Substitutions in a minibinder against a Lentzea HIT family protein

Target, a HIT family protein from an unclassified Lentzea (possibly one domain of it): MTSRVTLDSDSYLALTRRACFVCELLAGNPDYPHHVAYRDDVAIVFASRFPSVAGHFLVAPVEHREHAITDFTPDEYAAIQHVVHRAGTALSAVLPVERLYVLSLGSQQANRHVHWHLAPLPPGVPYEEQQIAVFEASRGVLDLPDDEVADLARRVGQLMA

Starting binder, a 63-residue minibinder: MDVERLIKIFIREIKNNKSPPMVEIRKQLEKLLEKVQSGEGLSEEEMKLLFMLLDIVIEDQNG

The site is rich in loops. The binder's first helix lies against target R49, F50, V141 and D143, while its third helix and tail reach target Y32, H34, S48, N111 and H115. All structures and binding effects here are computed, not measured. Each variant is compared with the parent, the best design so far.

1. Q: The binder's last residue hydrogen-bonds through its backbone to target H115. With G to H at position 63, is the variant a tighter or a looser binder? A: Looser, by prediction. No reliable pose emerges, so there are no new contacts to explain why. The parent stays.

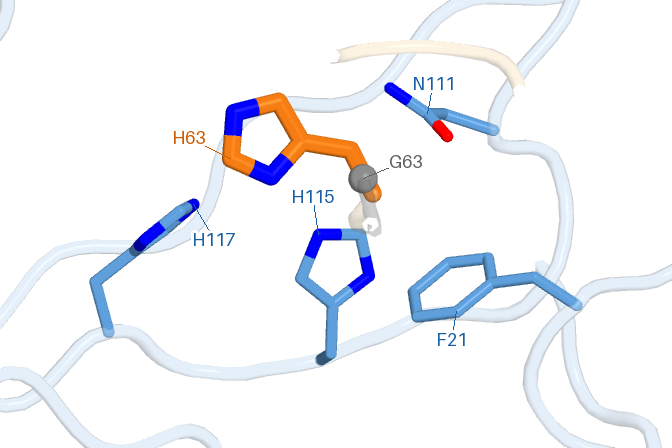
G to H at position 63 near target F21, N111, H115 and H117, with the old side chain gray, the new one orange and target residues blue. The close-ups each come from a single predicted structure, whose polar contacts are dashed; the text counts only contacts that most of the models share.

2. Q: Binder K18, in a loop, only grazes target D31. Is complex formation favoured or disfavoured by K to Q at position 18? A: Neither; the prediction is about the same. Glutamine also grazes D31, and binder F10 gains contact with target V141. This side chain probably contributes little, and lysine stays.

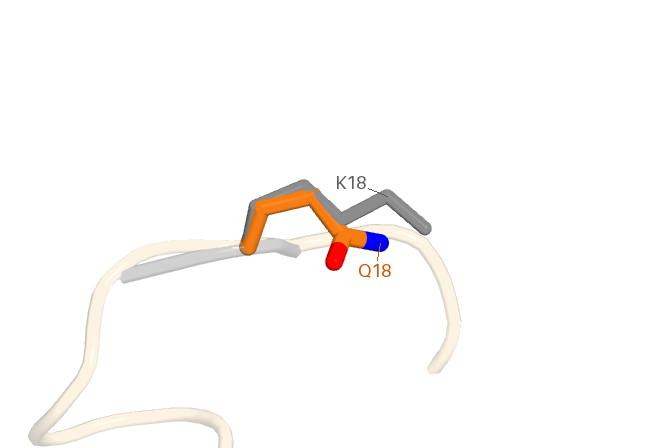
K to Q at position 18, with no target residue close enough to be drawn.

3. Q: Binder Q61, in the third helix, rests on target Y32 and hydrogen-bonds to R49 and, through its backbone, H34. With Q to W at position 61, would binding get stronger? A: No, it is predicted to weaken. Tryptophan touches target Y32, P33, H34, R49 and F50, but the hydrogen bonds disappear and the pose shifts. Bulk seems a poor replacement for polar pairing here, and glutamine stays.

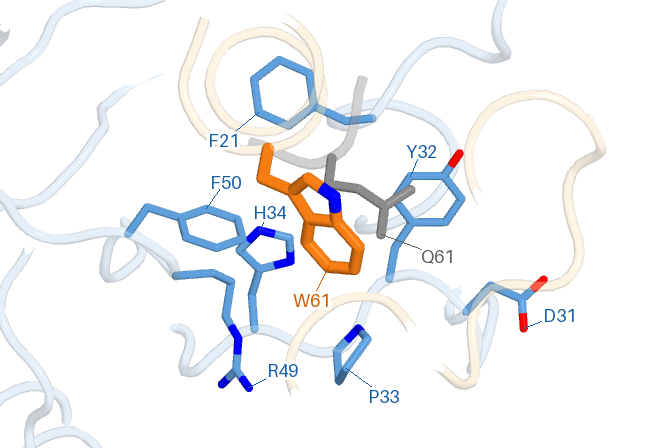
Q to W at position 61, near target Y32, P33, H34, R49 and F50.

4. Q: Binder R12, in the first helix, forms a salt bridge with target D143. What's the binding verdict on R to V at position 12? A: Unfavorable: weaker predicted binding, with no trustworthy pose. Short, uncharged valine cannot make that bridge, which is the likely cause. Arginine stays.

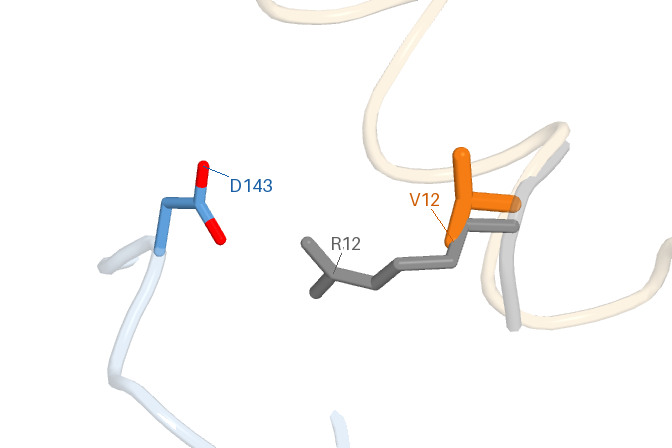
R to V at position 12, beside target D143.

5. Q: Binder G63 still has its backbone hydrogen bond to target H115. Should G to N at position 63 be avoided? A: In this parent, yes: predicted binding drops. Again the pose is uncertain. This tail may not readily accommodate a side chain, though no contacts confirm that. Glycine stays.

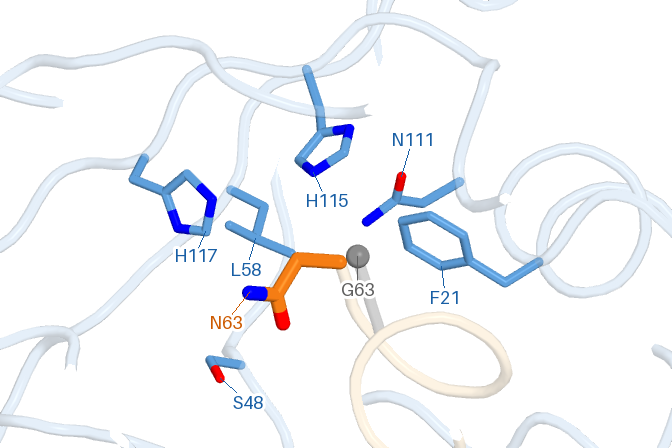
G to N at position 63, near target S48, L58, N111, H115 and H117.

6. Q: Binder S19, in the loop after the first helix, just brushes target D31. Does S to R at position 19 give a tighter or a looser binder? A: Tighter, by prediction. Arginine lies against target D31 and Y32 and hydrogen-bonds to Y32. Binder N17 and K18 gain hydrogen bonds to D31, although binder N62 loses its bond to target H34. The long side chain probably secures this loop against the target. This variant becomes the parent.

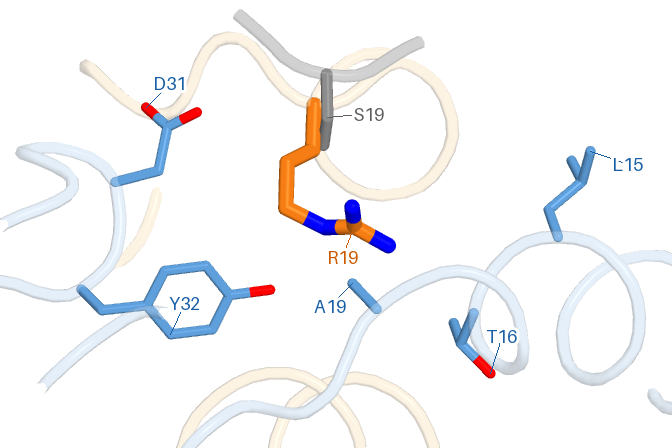
S to R at position 19, near target A19, D31 and Y32.

7. Q: Binder E13, in the first helix, touches target F50 and holds R49 by a salt bridge and a backbone hydrogen bond. Is complex formation favoured or disfavoured by E to H at position 13? A: Disfavoured, as modelled. Histidine keeps the backbone bond and F50 contact and adds a bond to the backbone of R49, but the salt bridge is gone. The negative charge appears to matter, and glutamate stays.

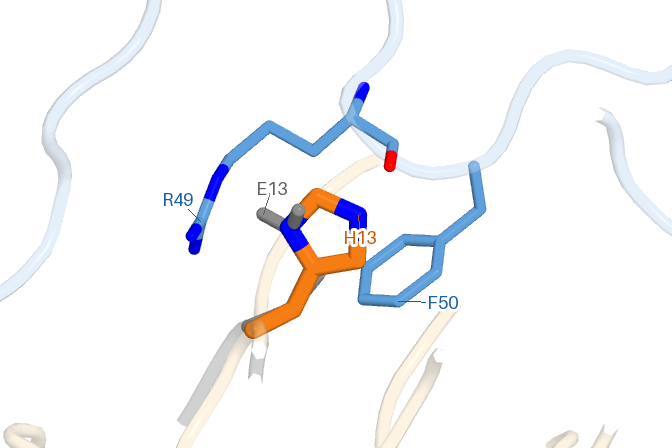
E to H at position 13, beside target R49 and F50.

8. Q: Starting from the same contacts with target R49 and F50, would E to L at position 13 make binding stronger? A: No, it is predicted to weaken greatly. Leucine retains the backbone bond and F50 contact, but its side chain offers R49 neither charge nor a hydrogen bond. That may explain why it fares worse than histidine. The parent stays.

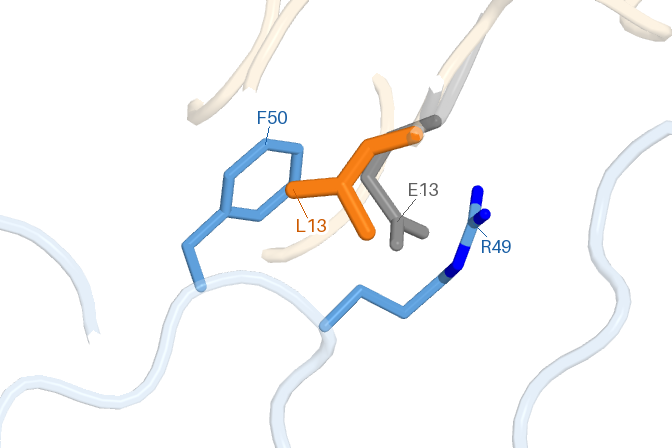
E to L at position 13, beside target R49 and F50.

9. Q: Binder R19 lies against target D31 and Y32, hydrogen-bonding to the latter. What's the binding verdict on R to N at position 19? A: Unfavorable: weaker predicted binding. Asparagine hardly reaches either residue, presumably because it is too short. Gains elsewhere, including a salt bridge from binder E45 to target R4, do not compensate. Arginine stays.

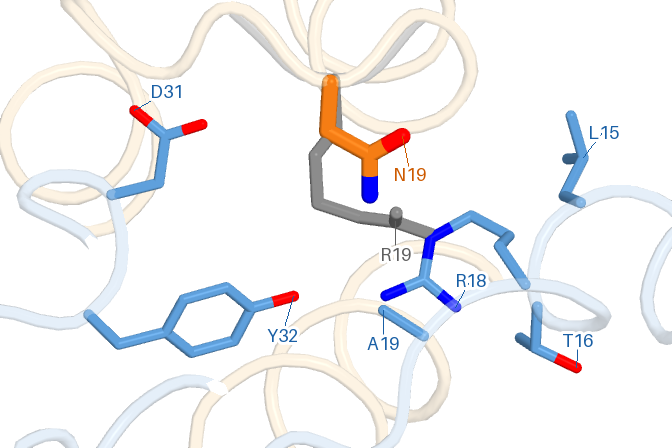
R to N at position 19, near target A19, D31 and Y32.

10. Q: Binder D60, in the third helix, sits against target T16. Should D to N at position 60 be avoided? A: Yes, predicted binding drops. Asparagine only skims target T16, F21 and Y32, and binder R19 loses contact with target D31. Looser packing may contribute, but the contacts reveal no clear role for the lost charge. Aspartate stays.

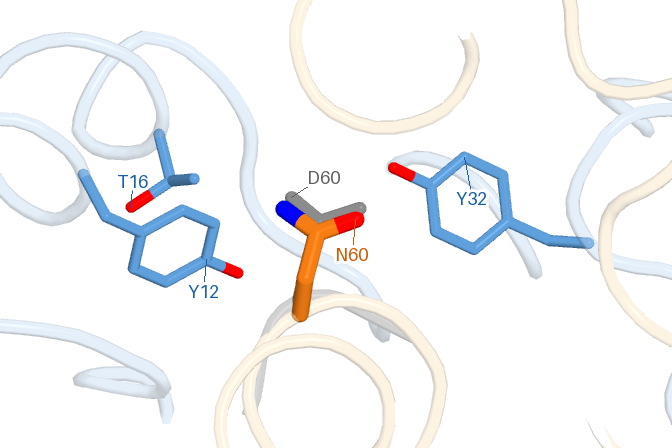
D to N at position 60, near target Y12, T16 and Y32.

11. Q: Binder L49, in the third helix, now contacts target V5. Does L to F at position 49 give a tighter or a looser binder? A: Much looser, by prediction, with no dependable pose. Both side chains are hydrophobic, so the larger, rigid ring may simply not fit. Leucine stays.

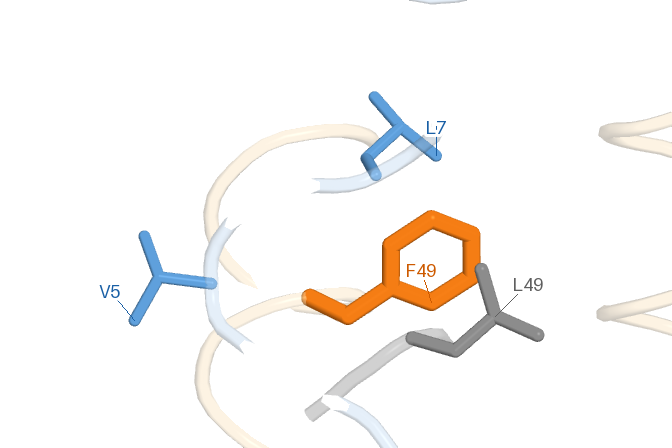
L to F at position 49, near target V5 and L7.

12. Q: Binder N62, in the tail, touches target S48 and F50 and hydrogen-bonds to S48 and the backbone of R49. Is complex formation favoured or disfavoured by N to D at position 62? A: Favoured, as modelled. Aspartate keeps these contacts and restores the hydrogen bond to target H34. A carboxylate of nearly the same shape probably suits these hydrogen-bond donors better than an amide. This variant becomes the parent.

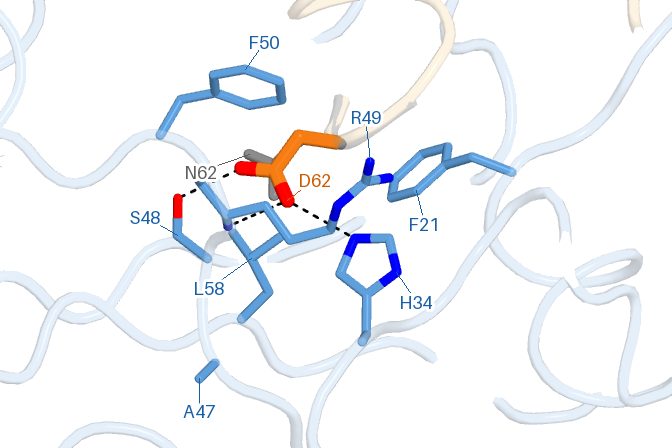
N to D at position 62, near target H34, S48, R49 and F50.

13. Q: The backbone of binder G63 now hydrogen-bonds to target N111 and H115. If this parent carried G to H at position 63, would binding get stronger? A: Yes, it is predicted to strengthen. Histidine keeps those bonds and settles against target L58 and H117. The same substitution weakened predicted binding in variant 1, before binder R19 and D62 were present. Neighbouring D62 may position the tail so that the ring fits, but no variant separates its influence from that of R19. This variant becomes the parent.

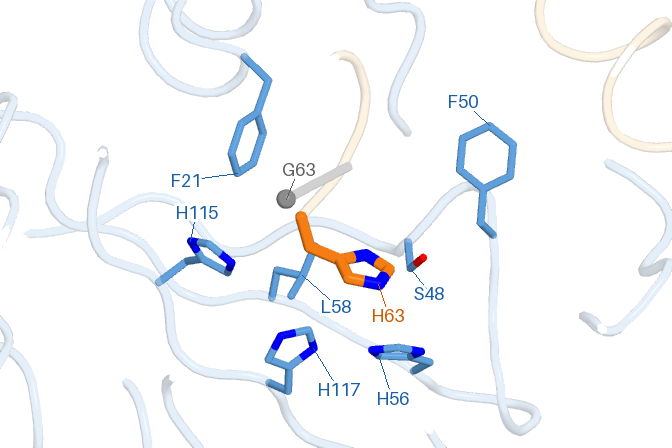
G to H at position 63, near target F50, H56, L58, H115 and H117.

14. Q: Binder E59, in the third helix, rests against target A110 and N111. What's the binding verdict on E to D at position 59? A: Indifferent: no real predicted change. Aspartate keeps both contacts and adds a hydrogen bond to N111, while binder R19 loses contact with target D31. Gain and loss may cancel, and glutamate stays.

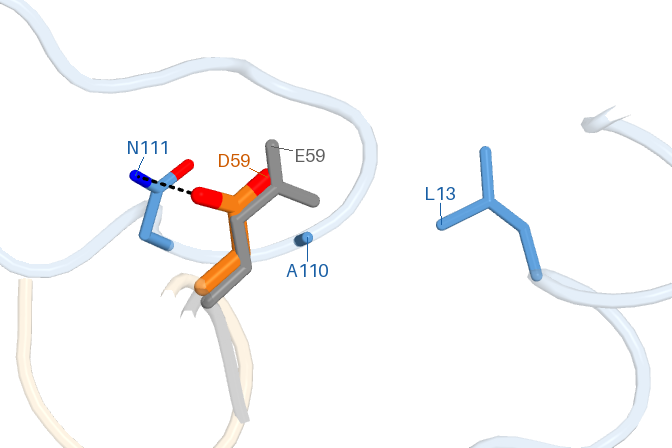
E to D at position 59, near target L13, A110 and N111.

15. Q: Binder R19 still spans target D31 and Y32, with a hydrogen bond to Y32. Should R to K at position 19 be avoided? A: Yes, predicted binding drops. Lysine keeps the Y32 interactions but loses D31. Positive charge alone seems insufficient, and arginine's broad, flat tip may cover both residues better. Arginine stays.

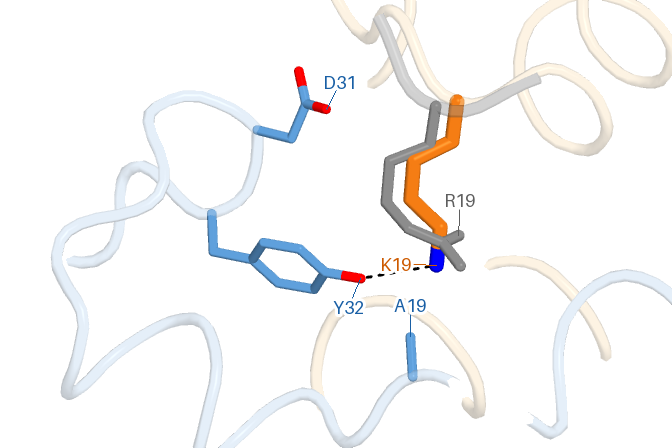
R to K at position 19, near target A19, D31 and Y32.

16. Q: Binder F10, in the first helix, nestles against target F50 and V141. Does F to Y at position 10 give a tighter or a looser binder? A: Neither; predicted affinity about matches the parent. Tyrosine touches the same residues, suggesting that the ring does the work and the hydroxyl adds little. Phenylalanine stays.

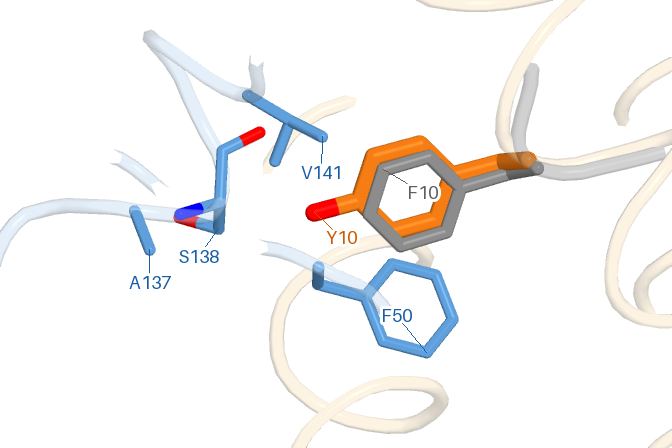
F to Y at position 10, near target F50, A137, S138 and V141.

17. Q: Binder D62 touches target S48, R49 and F50 and hydrogen-bonds to H34, S48 and the backbone of R49. Is complex formation favoured or disfavoured by D to L at position 62? A: Strongly disfavoured, as modelled, and no reliable pose is found. Leucine's side chain cannot hydrogen-bond, so the tail probably loses its anchor. Aspartate stays.

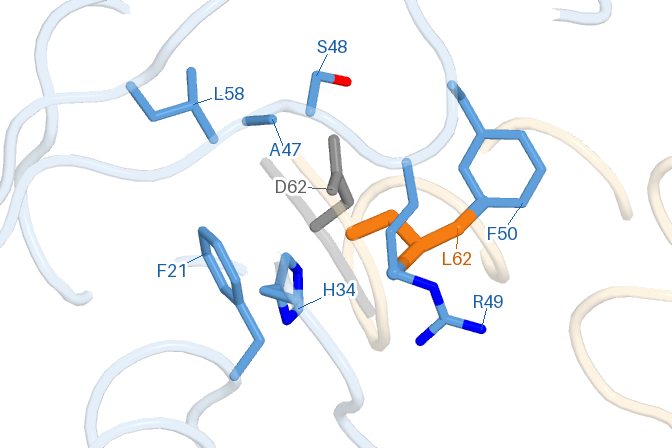
D to L at position 62, near target H34, S48, R49 and F50.

The best design is variant 13, which carries S to R at position 19, N to D at position 62 and G to H at position 63. Its predicted binding is far better than that of the starting binder, and its interface is modelled with confidence.

Final binder: MDVERLIKIFIREIKNNKRPPMVEIRKQLEKLLEKVQSGEGLSEEEMKLLFMLLDIVIEDQDH

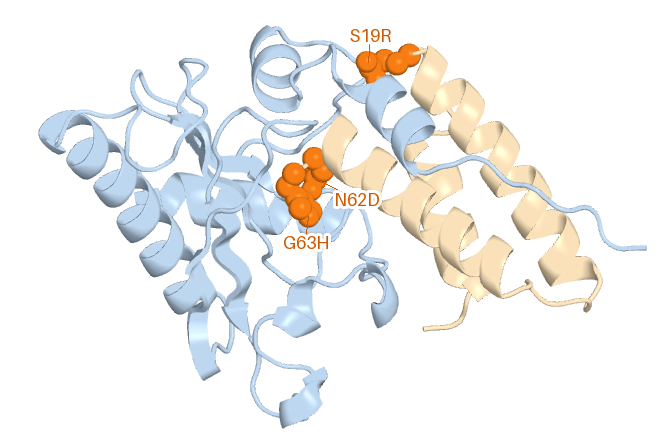
The whole final complex, with the target pale blue, the binder pale orange and the side chains that differ from the start as orange spheres.

For this target, the predictions favor well-placed polar side chains on the binder: arginine at 12 for target D143, glutamate at 13 for target R49, and arginine at 19 for target D31 and Y32. Toward the tail, they favor glutamine at 61 and aspartate at 62, which hydrogen-bond around target H34, S48 and R49. Histidine at 63 adds packing against target L58 and H117, but helps only in the parent that already has R19 and D62.

Elsewhere on the binder, the predictions favor leucine at 49 against target V5 and aspartate over asparagine at 60. They accept either phenylalanine or tyrosine at 10, lysine or glutamine at 18, and glutamate or aspartate at 59. They argue against giving up the salt bridges, shortening the side chain at 19 or adding aromatic bulk at 49 or 61, and most strongly against leucine at 13 or 62 and phenylalanine at 49.